Substitutions in a minibinder against a bacterial deaminase-reductase domain

The target is a bacterial bifunctional deaminase-reductase C-terminal domain-containing protein from unclassified Alphaproteobacteria.

Target sequence: MSQVRLFTATSLDGFVADSDGDSAWLEPYRQSMFTESGFLEGIGAVILGRRTFQMMQAFGEWPYVDKYAFILTSQEPSWLPLNSFYVTSGIVPAVQAARERTSKDIWVVGGAVTMESALDADLVDIVEICVTPRLIGSGLSMFNSLKRRQKLEFEGIQAFSDGLVKLRYEVVR

Starting binder: SEEEREERIAELIDDLFSLNQLLMLIEIALDDHQEKRKKSDDDDDEENEKIEKNYKKNARRIRKAIKETAKELAEAES

Structure prediction before any mutation:
Amino acid sequence: MSQVRLFTATSLDGFVADSDGDSAWLEPYRQSMFTESGFLEGIGAVILGRRTFQMMQAFGEWPYVDKYAFILTSQEPSWLPLNSFYVTSGIVPAVQAARERTSKDIWVVGGAVTMESALDADLVDIVEICVTPRLIGSGLSMFNSLKRRQKLEFEGIQAFSDGLVKLRYEVVR
Amino acid sequence: SEEEREERIAELIDDLFSLNQLLMLIEIALDDHQEKRKKSDDDDDEENEKIEKNYKKNARRIRKAIKETAKELAEAES
Repeated sequence: MSQVRLFTATSLDGFVADSDGDSAWLEPYRQSMFTESGFLEGIGAVILGRRTFQMMQAFGEWPYVDKYAFILTSQEPSWLPLNSFYVTSGIVPAVQAARERTSKDIWVVGGAVTMESALDADLVDIVEICVTPRLIGSGLSMFNSLKRRQKLEFEGIQAFSDGLVKLRYEVVR
Repeated sequence: SEEEREERIAELIDDLFSLNQLLMLIEIALDDHQEKRKKSDDDDDEENEKIEKNYKKNARRIRKAIKETAKELAEAES
């Protein structure tokens, strides 16, 4: 059965970016986060919010053409890349539609509102966080408006020579 | 109104996080592309160079959007 996944990277003190939205301090750890993990091979679909889609449209091309993309938007977009779909009725129908198209996992990419909606709807199976060996003191939190506390169960950990620690938790329902 | 200001601030904060997640997604694509080039006898160097340049261009676009959005947030908070 496909699993619904959250995946992000933070500072040790829990921020995804500094107060200016800058995340350049994550760059030294990018190889450990992605190249060594095989993360993308397990993903068959992504769910994107409107803001991330607006930037994707400006690109003119989507780099993951072998994966389905489901776009949460209130209005029908003027065009969509190959293997992309729009969904106006929220995160639950988007996840359902993604499960119908792939048996691989579904990555709810974000932003925070989209990730929180998936958690609040009890749709998320796995939360995976890459913790970098950086303290930045202040910044943007991963979650701001969860409607209820979530219980997680430890599933696994991987540590890398550059100090990155990848934590995987299962959401307990 | 103050309610409208607070809603705008929340929207801009979420936009910044969304843009950072998209940046991560594009940077993964770039890293994956570069690793595949290293592991293969690659006769399509010109096409692969175009793809890599496009990923880098898109990463720069996202970073610019982050800076612009952060400026809007600072103005909304002031």

Every structure and every effect on binding described here is a computed prediction, not a measurement.

Round 1. Phe17Gly with Tyr55Lys ranked about level with the starting design, which remained the current lead. In the binder's first helix, Phe17 had rested against target Val16, Ala112, Met115 and Met142, whereas glycine only grazed Gly111. In the second helix, Lys55 gave up tyrosine's contact with target Pro63. New hydrogen bonds from binder Asp14 may have offset the lost packing.

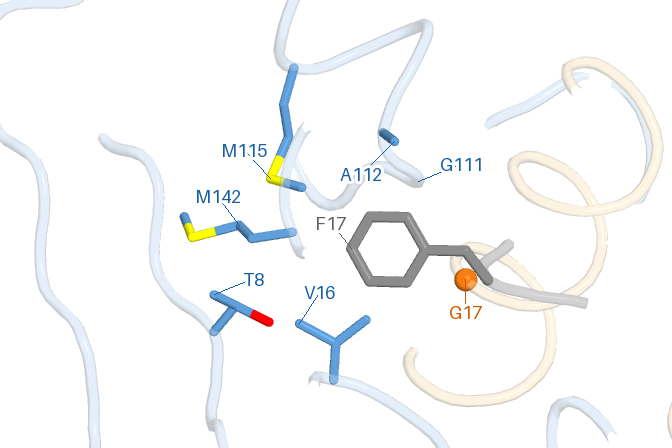
Phe17Gly near target Val16, Ala112, Met115 and Met142, with the old side chain gray, the new one orange and target residues blue. The close-ups each come from a single predicted structure, whose polar contacts are dashed; the description keeps to bonds found in a majority of the models.

Round 2. Leu22Asn with Glu35Thr underperformed in silico and was dropped. Leu22 had lain against target Thr52, Met55 and Phe59. Asparagine hydrogen-bonded to the Thr52 backbone and touched Met56, but a polar amide probably suited this greasy patch poorly. Binder position 35 had little contact in either form.

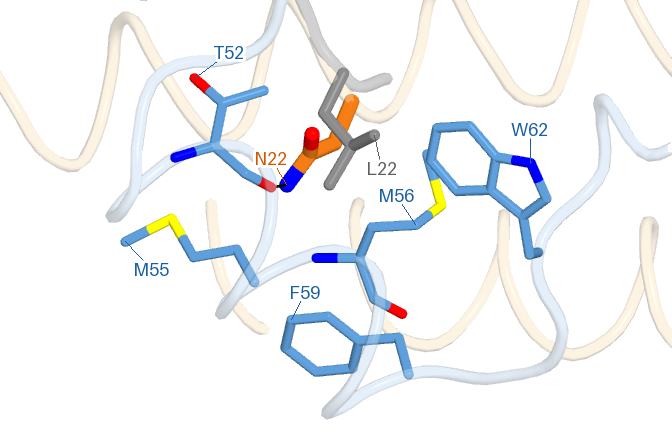
Leu22Asn among target Thr52, Met55, Met56 and Phe59.

Round 3. With Asp14Ile and Leu19Glu, the design ranked far worse than the current lead. It could not be placed reliably on the target, so only the old contacts offered clues. Asp14 had hydrogen-bonded to the backbone of target Ala112 and Val113, which an isoleucine side chain cannot do. Glu19 put a charge where leucine had covered target Met55 and Arg51. Either could have been responsible.

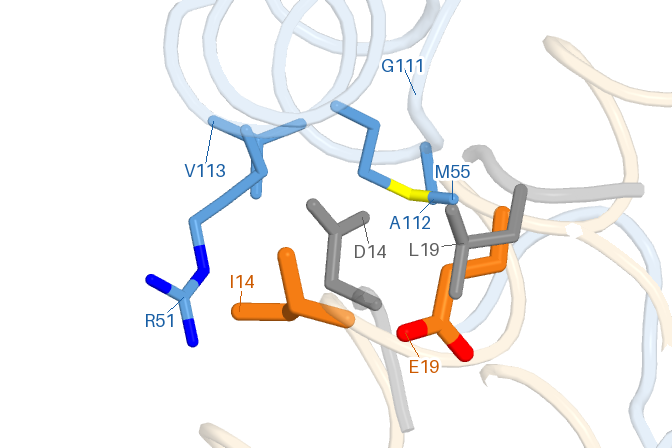
Asp14Ile and Leu19Glu with target Arg51, Met55, Ala112 and Val113.

Round 4. Phe17Ile and Leu22Tyr together outperformed the starting design in silico and became the current lead. Ile17 kept hydrophobic contact with target Val16, Ala112 and Met142. Tyr22 reached target Met56, Phe59 and Trp62 and hydrogen-bonded to the Glu61 backbone, plausibly profiting from a ring that packs and a hydroxyl that bonds. The binder also shifted, losing some hydrogen bonds from its Ser18 and Gln21, so neither substitution could be credited alone.

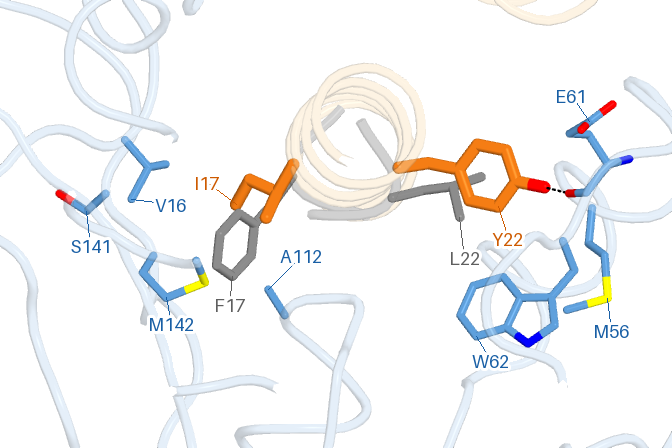
Leu22Tyr and Phe17Ile with target Met56, Glu61, Trp62, Val16 and Met142.

Round 5. Glu27Leu plus Ile28Val ranked better, and both were carried forward. The binder's Glu27 had formed a salt bridge with target Arg30, but it also sat close to the target's own Glu27. Leucine packed against both residues, and relief of that repulsion may have outweighed the lost bridge. Val28 touched target Arg30 and Phe34, as isoleucine had.

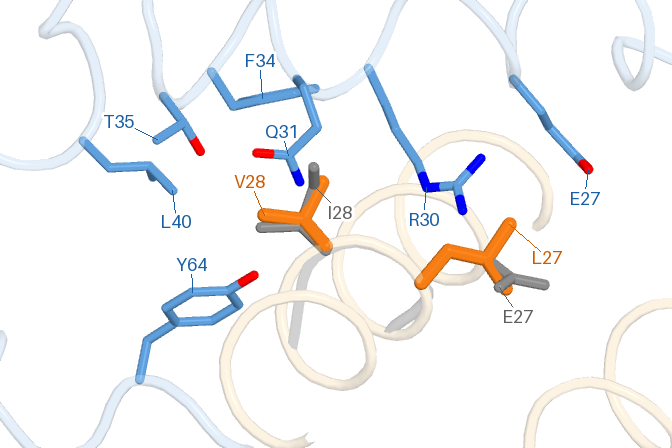
Ile28Val and Glu27Leu beside target Glu27, Arg30 and Phe34.

Round 6. Glu11Trp with Tyr22Val ranked worse than the current lead. Trp11 exchanged a salt bridge with target Arg51 for packing on Val113. Val22 touched target Thr52 and Phe59 but no longer reached Met56, Trp62 or the Glu61 backbone. Each substitution removed a polar interaction, which the new hydrophobic contacts apparently failed to replace.

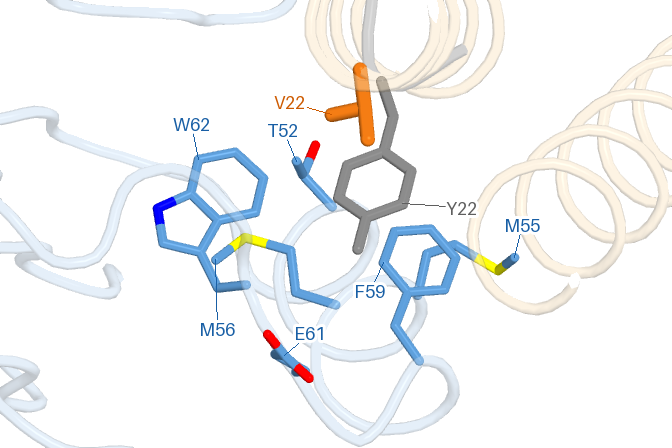
Tyr22Val with target Thr52, Met56, Phe59, Glu61 and Trp62.

Round 7. The combination of Ser18Phe, Leu19Ala, Arg61Leu and Leu73Ile underperformed in silico. Phe18 spread across target Thr52, Met55, Met56 and Val109, but Ala19 nearly lost contact with Met55. In the binder's second helix, Leu61 lacked arginine's hydrogen bond to the target Ala58 backbone and only brushed Phe59. Position 73 stayed off the interface. The losses at 19 and 61 could have masked a benefit at 18, or the ring may have been too bulky.

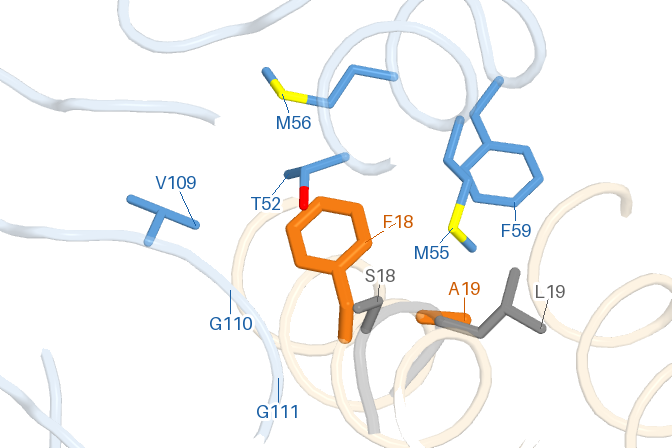
Ser18Phe and Leu19Ala near target Thr52, Met55, Met56 and Val109.

Round 8. Asn20Thr and Asp31Thr produced a design that ranked far worse. Asn20 had tied the binder to a target loop, hydrogen-bonding to the backbone of Gly21 and Ser23 and to the Ser23 side chain. The shorter, branched threonine made none of these bonds. Thr31 kept a hydrogen bond to target Arg30 but could not reproduce aspartate's salt bridge. Reach and charge, rather than polarity alone, seemed to matter at these sites.

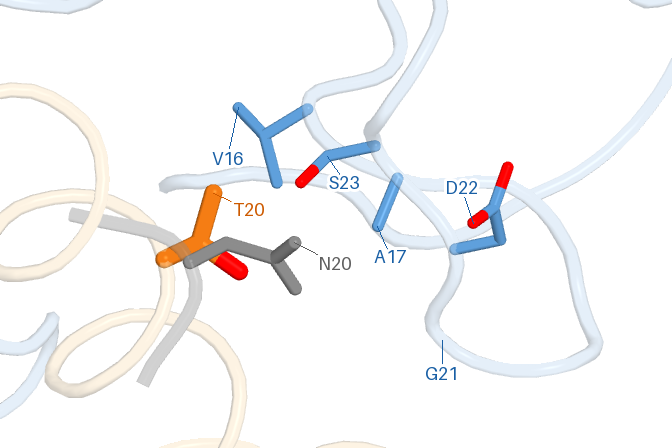
Asn20Thr beside target Val16, Gly21, Asp22 and Ser23.

Round 9. Ile13Glu, Ile17Leu, Tyr22Ala and Ile62Val jointly ranked worse than the current lead. Glu13 still lay against target Leu140, but the other three lost packing. Leu17 no longer touched target Ala112, Ala22 retained only Met56, and Val62 fell short of Phe59. Thinner coverage around target Phe59 was a likely contributor.

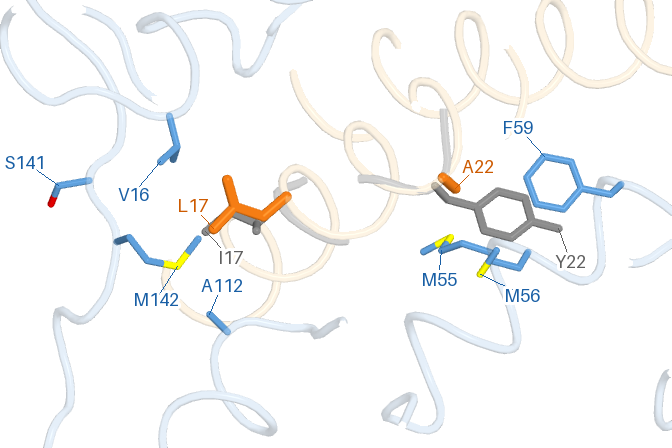
Tyr22Ala and Ile17Leu with target Met56, Phe59, Val16, Ala112 and Met142.

Round 10. Glu11Asp paired with Asn58Leu underperformed in silico. Aspartate kept the negative charge but, one carbon shorter, lost the salt bridge to target Arg51. Leu58 still packed against target Phe59 without asparagine's hydrogen bond to its backbone. Binder Tyr22 also lost its hold on target Phe59 and Glu61, so the cost may have spread beyond the altered sites.

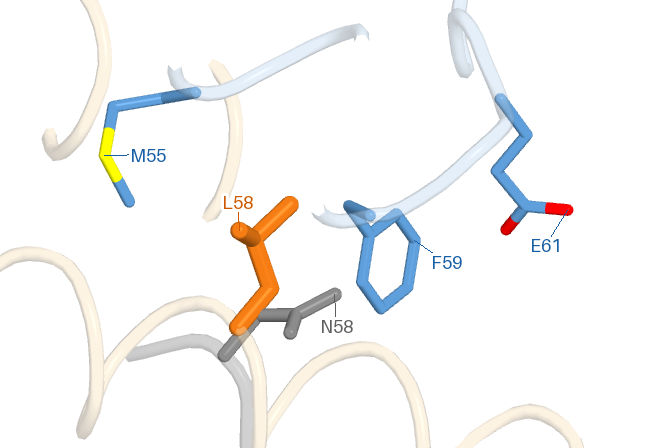
Asn58Leu near target Met55, Phe59 and Glu61.

Round 11. Glu11Leu and Leu16Met ranked worse, leaving the current lead in place. Leu11 made no lasting contact with the target, and Met16 kept target Gly21 but let go of Leu140. Tryptophan, aspartate and leucine at position 11 had now each broken the Arg51 salt bridge in a lower-ranked design. That pointed to a role for glutamate, although each had come with another substitution.

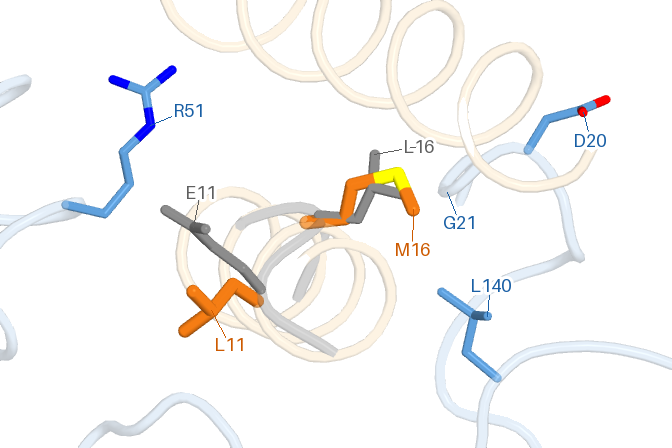
Leu16Met and Glu11Leu with target Gly21, Arg51 and Leu140.

Round 12. A design carrying Ile17Val and Met24Leu underperformed in silico. Val17 held only target Met142, losing Val16 and Ala112, while Leu24 kept target Leu26, Glu27 and Phe34 but lost Arg30. Reduced packing may have contributed, yet glycine at 17 had been tolerated in round 1, in an earlier design, so size alone did not explain the result.

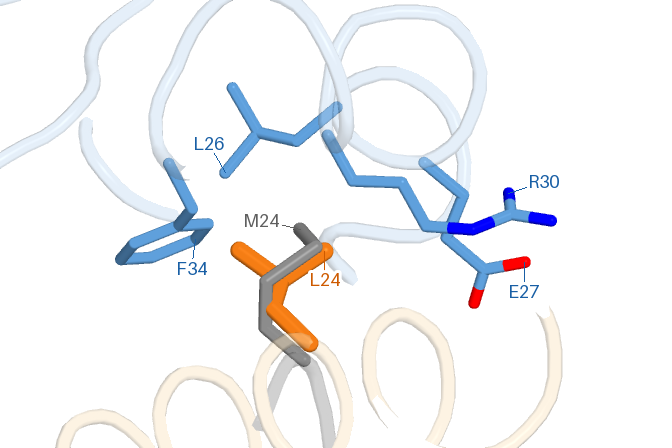
Met24Leu among target Leu26, Glu27, Arg30 and Phe34.

Round 13. Tyr22Phe, Leu25His, Leu27Tyr and Ala29Pro together ranked far worse than the current lead. Phe22 still packed on target Met56 and Phe59 but had no hydroxyl to bond with Glu61. His25 hydrogen-bonded to target Tyr64, yet brought a polar ring into the hydrophobic surroundings of Phe34 and Trp107. Tyr27 lost contact with the target's Glu27. Pro29 lost alanine's backbone hydrogen bond to Tyr64 and may have strained the binder's helix, since proline lacks the amide hydrogen that helices rely on.

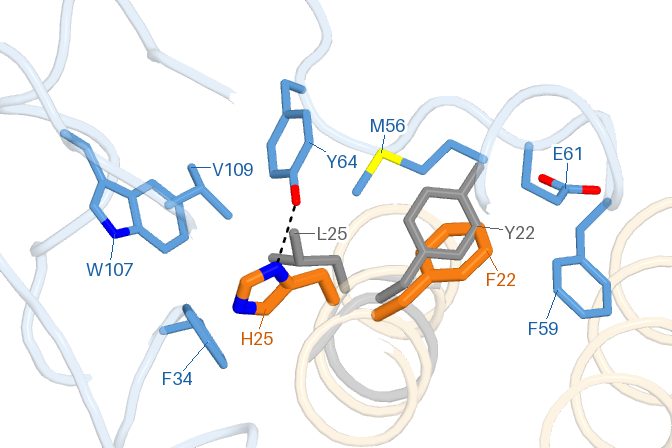
Leu25His and Tyr22Phe with target Phe34, Tyr64, Trp107, Met56, Phe59 and Glu61.

Round 14. Glu7Ala, Ile13Glu, Ser18Ile and Tyr55Lys outperformed the current lead in silico, and all four were adopted. Serine at 18 had touched only target Met55, while isoleucine also reached Thr52 and Gly111. Lys55 replaced tyrosine's packing on target Glu61 and Pro63 with a salt bridge to Glu61. Glu13 stayed against target Leu140, and position 7 made no steady contact. Fuller packing at 18 and the new charge pair were the likeliest reasons, though neither was tested alone.

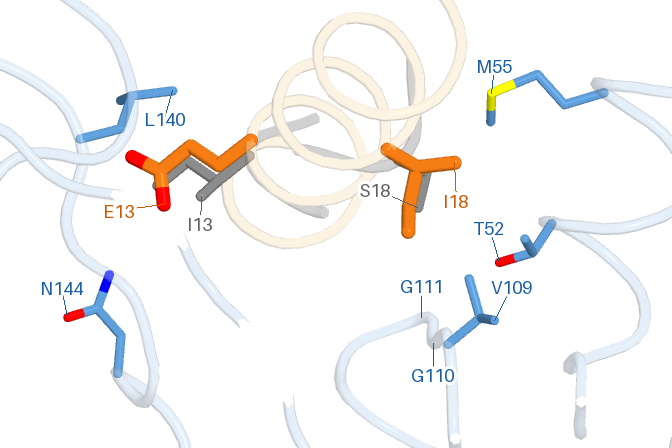
Ser18Ile and Ile13Glu with target Thr52, Met55, Gly111 and Leu140.

Round 15. Gln21Leu with Met24Leu ranked essentially the same as the current lead and was not kept. Leu21 preserved glutamine's contact with target Trp107, Leu24 preserved methionine's with Leu26 and Glu27, and both added Phe34. Binder Leu25 meanwhile lost target Leu40, so the gains and losses may have cancelled.

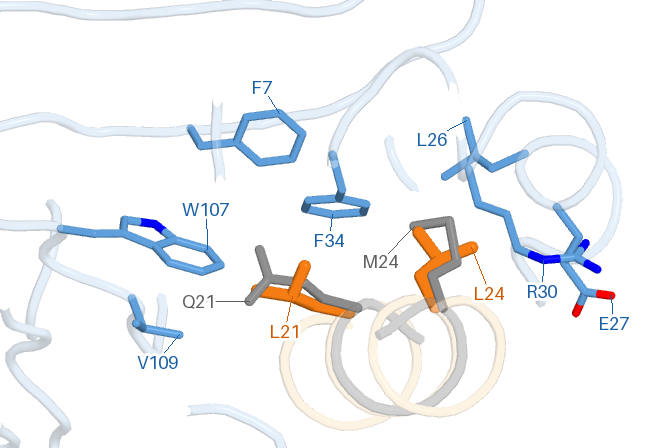
Met24Leu and Gln21Leu near target Leu26, Glu27, Phe34 and Trp107.

The best design overall came from round 14 and ranked far better than the start, with a confidently predicted interface. It carried Glu7Ala, Ile13Glu, Phe17Ile, Ser18Ile, Leu22Tyr, Glu27Leu, Ile28Val and Tyr55Lys.

Final binder: SEEEREARIAELEDDLIILNQYLMLILVALDDHQEKRKKSDDDDDEENEKIEKNKKKNARRIRKAIKETAKELAEAES

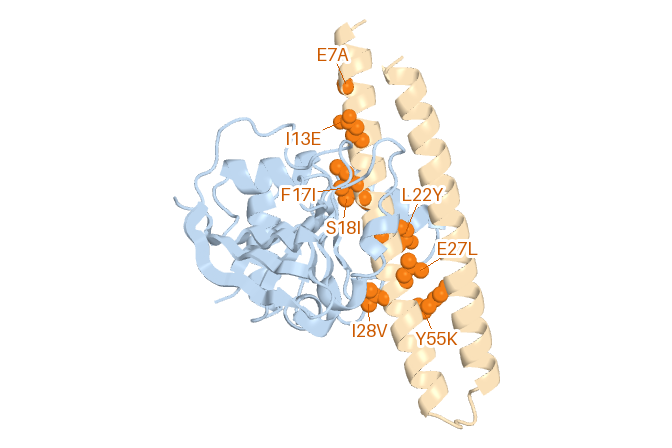
The whole final complex, with the target pale blue, the binder pale orange and side chains that differ from the start as orange spheres.

Substitutions always came in groups, so preferences at single positions remain inferences. The predictions favored a largely hydrophobic face on the binder's first helix. Ile18, Leu19 and Tyr22 covered the target patch around Met55 and Phe59, with the tyrosine also bonding to the Glu61 backbone. Leu25 and Val28 met target Phe34, Leu16 and Ile17 met the loops bearing Leu140 and Met142, and an uncharged Leu27 suited the spot beside target Glu27. Positions 21 and 24 tolerated a pair of leucines.

Around that face, the predictions favored polar side chains of the right length and charge: binder Glu11 and Asp15 for target Arg51, Asp14 for the Ala112 backbone, Asn20 for Gly21 and Ser23, and Asp31 for Arg30. The second helix supported the target's Phe59 and Glu61 region through Lys55, Asn58, Arg61 and Ile62. The changes to avoid, on this computed evidence, were removing the polar anchors at 11, 14, 20 and 31, shrinking the side chain at 22, putting polar groups at 19 or 25, and placing proline within the binding helix.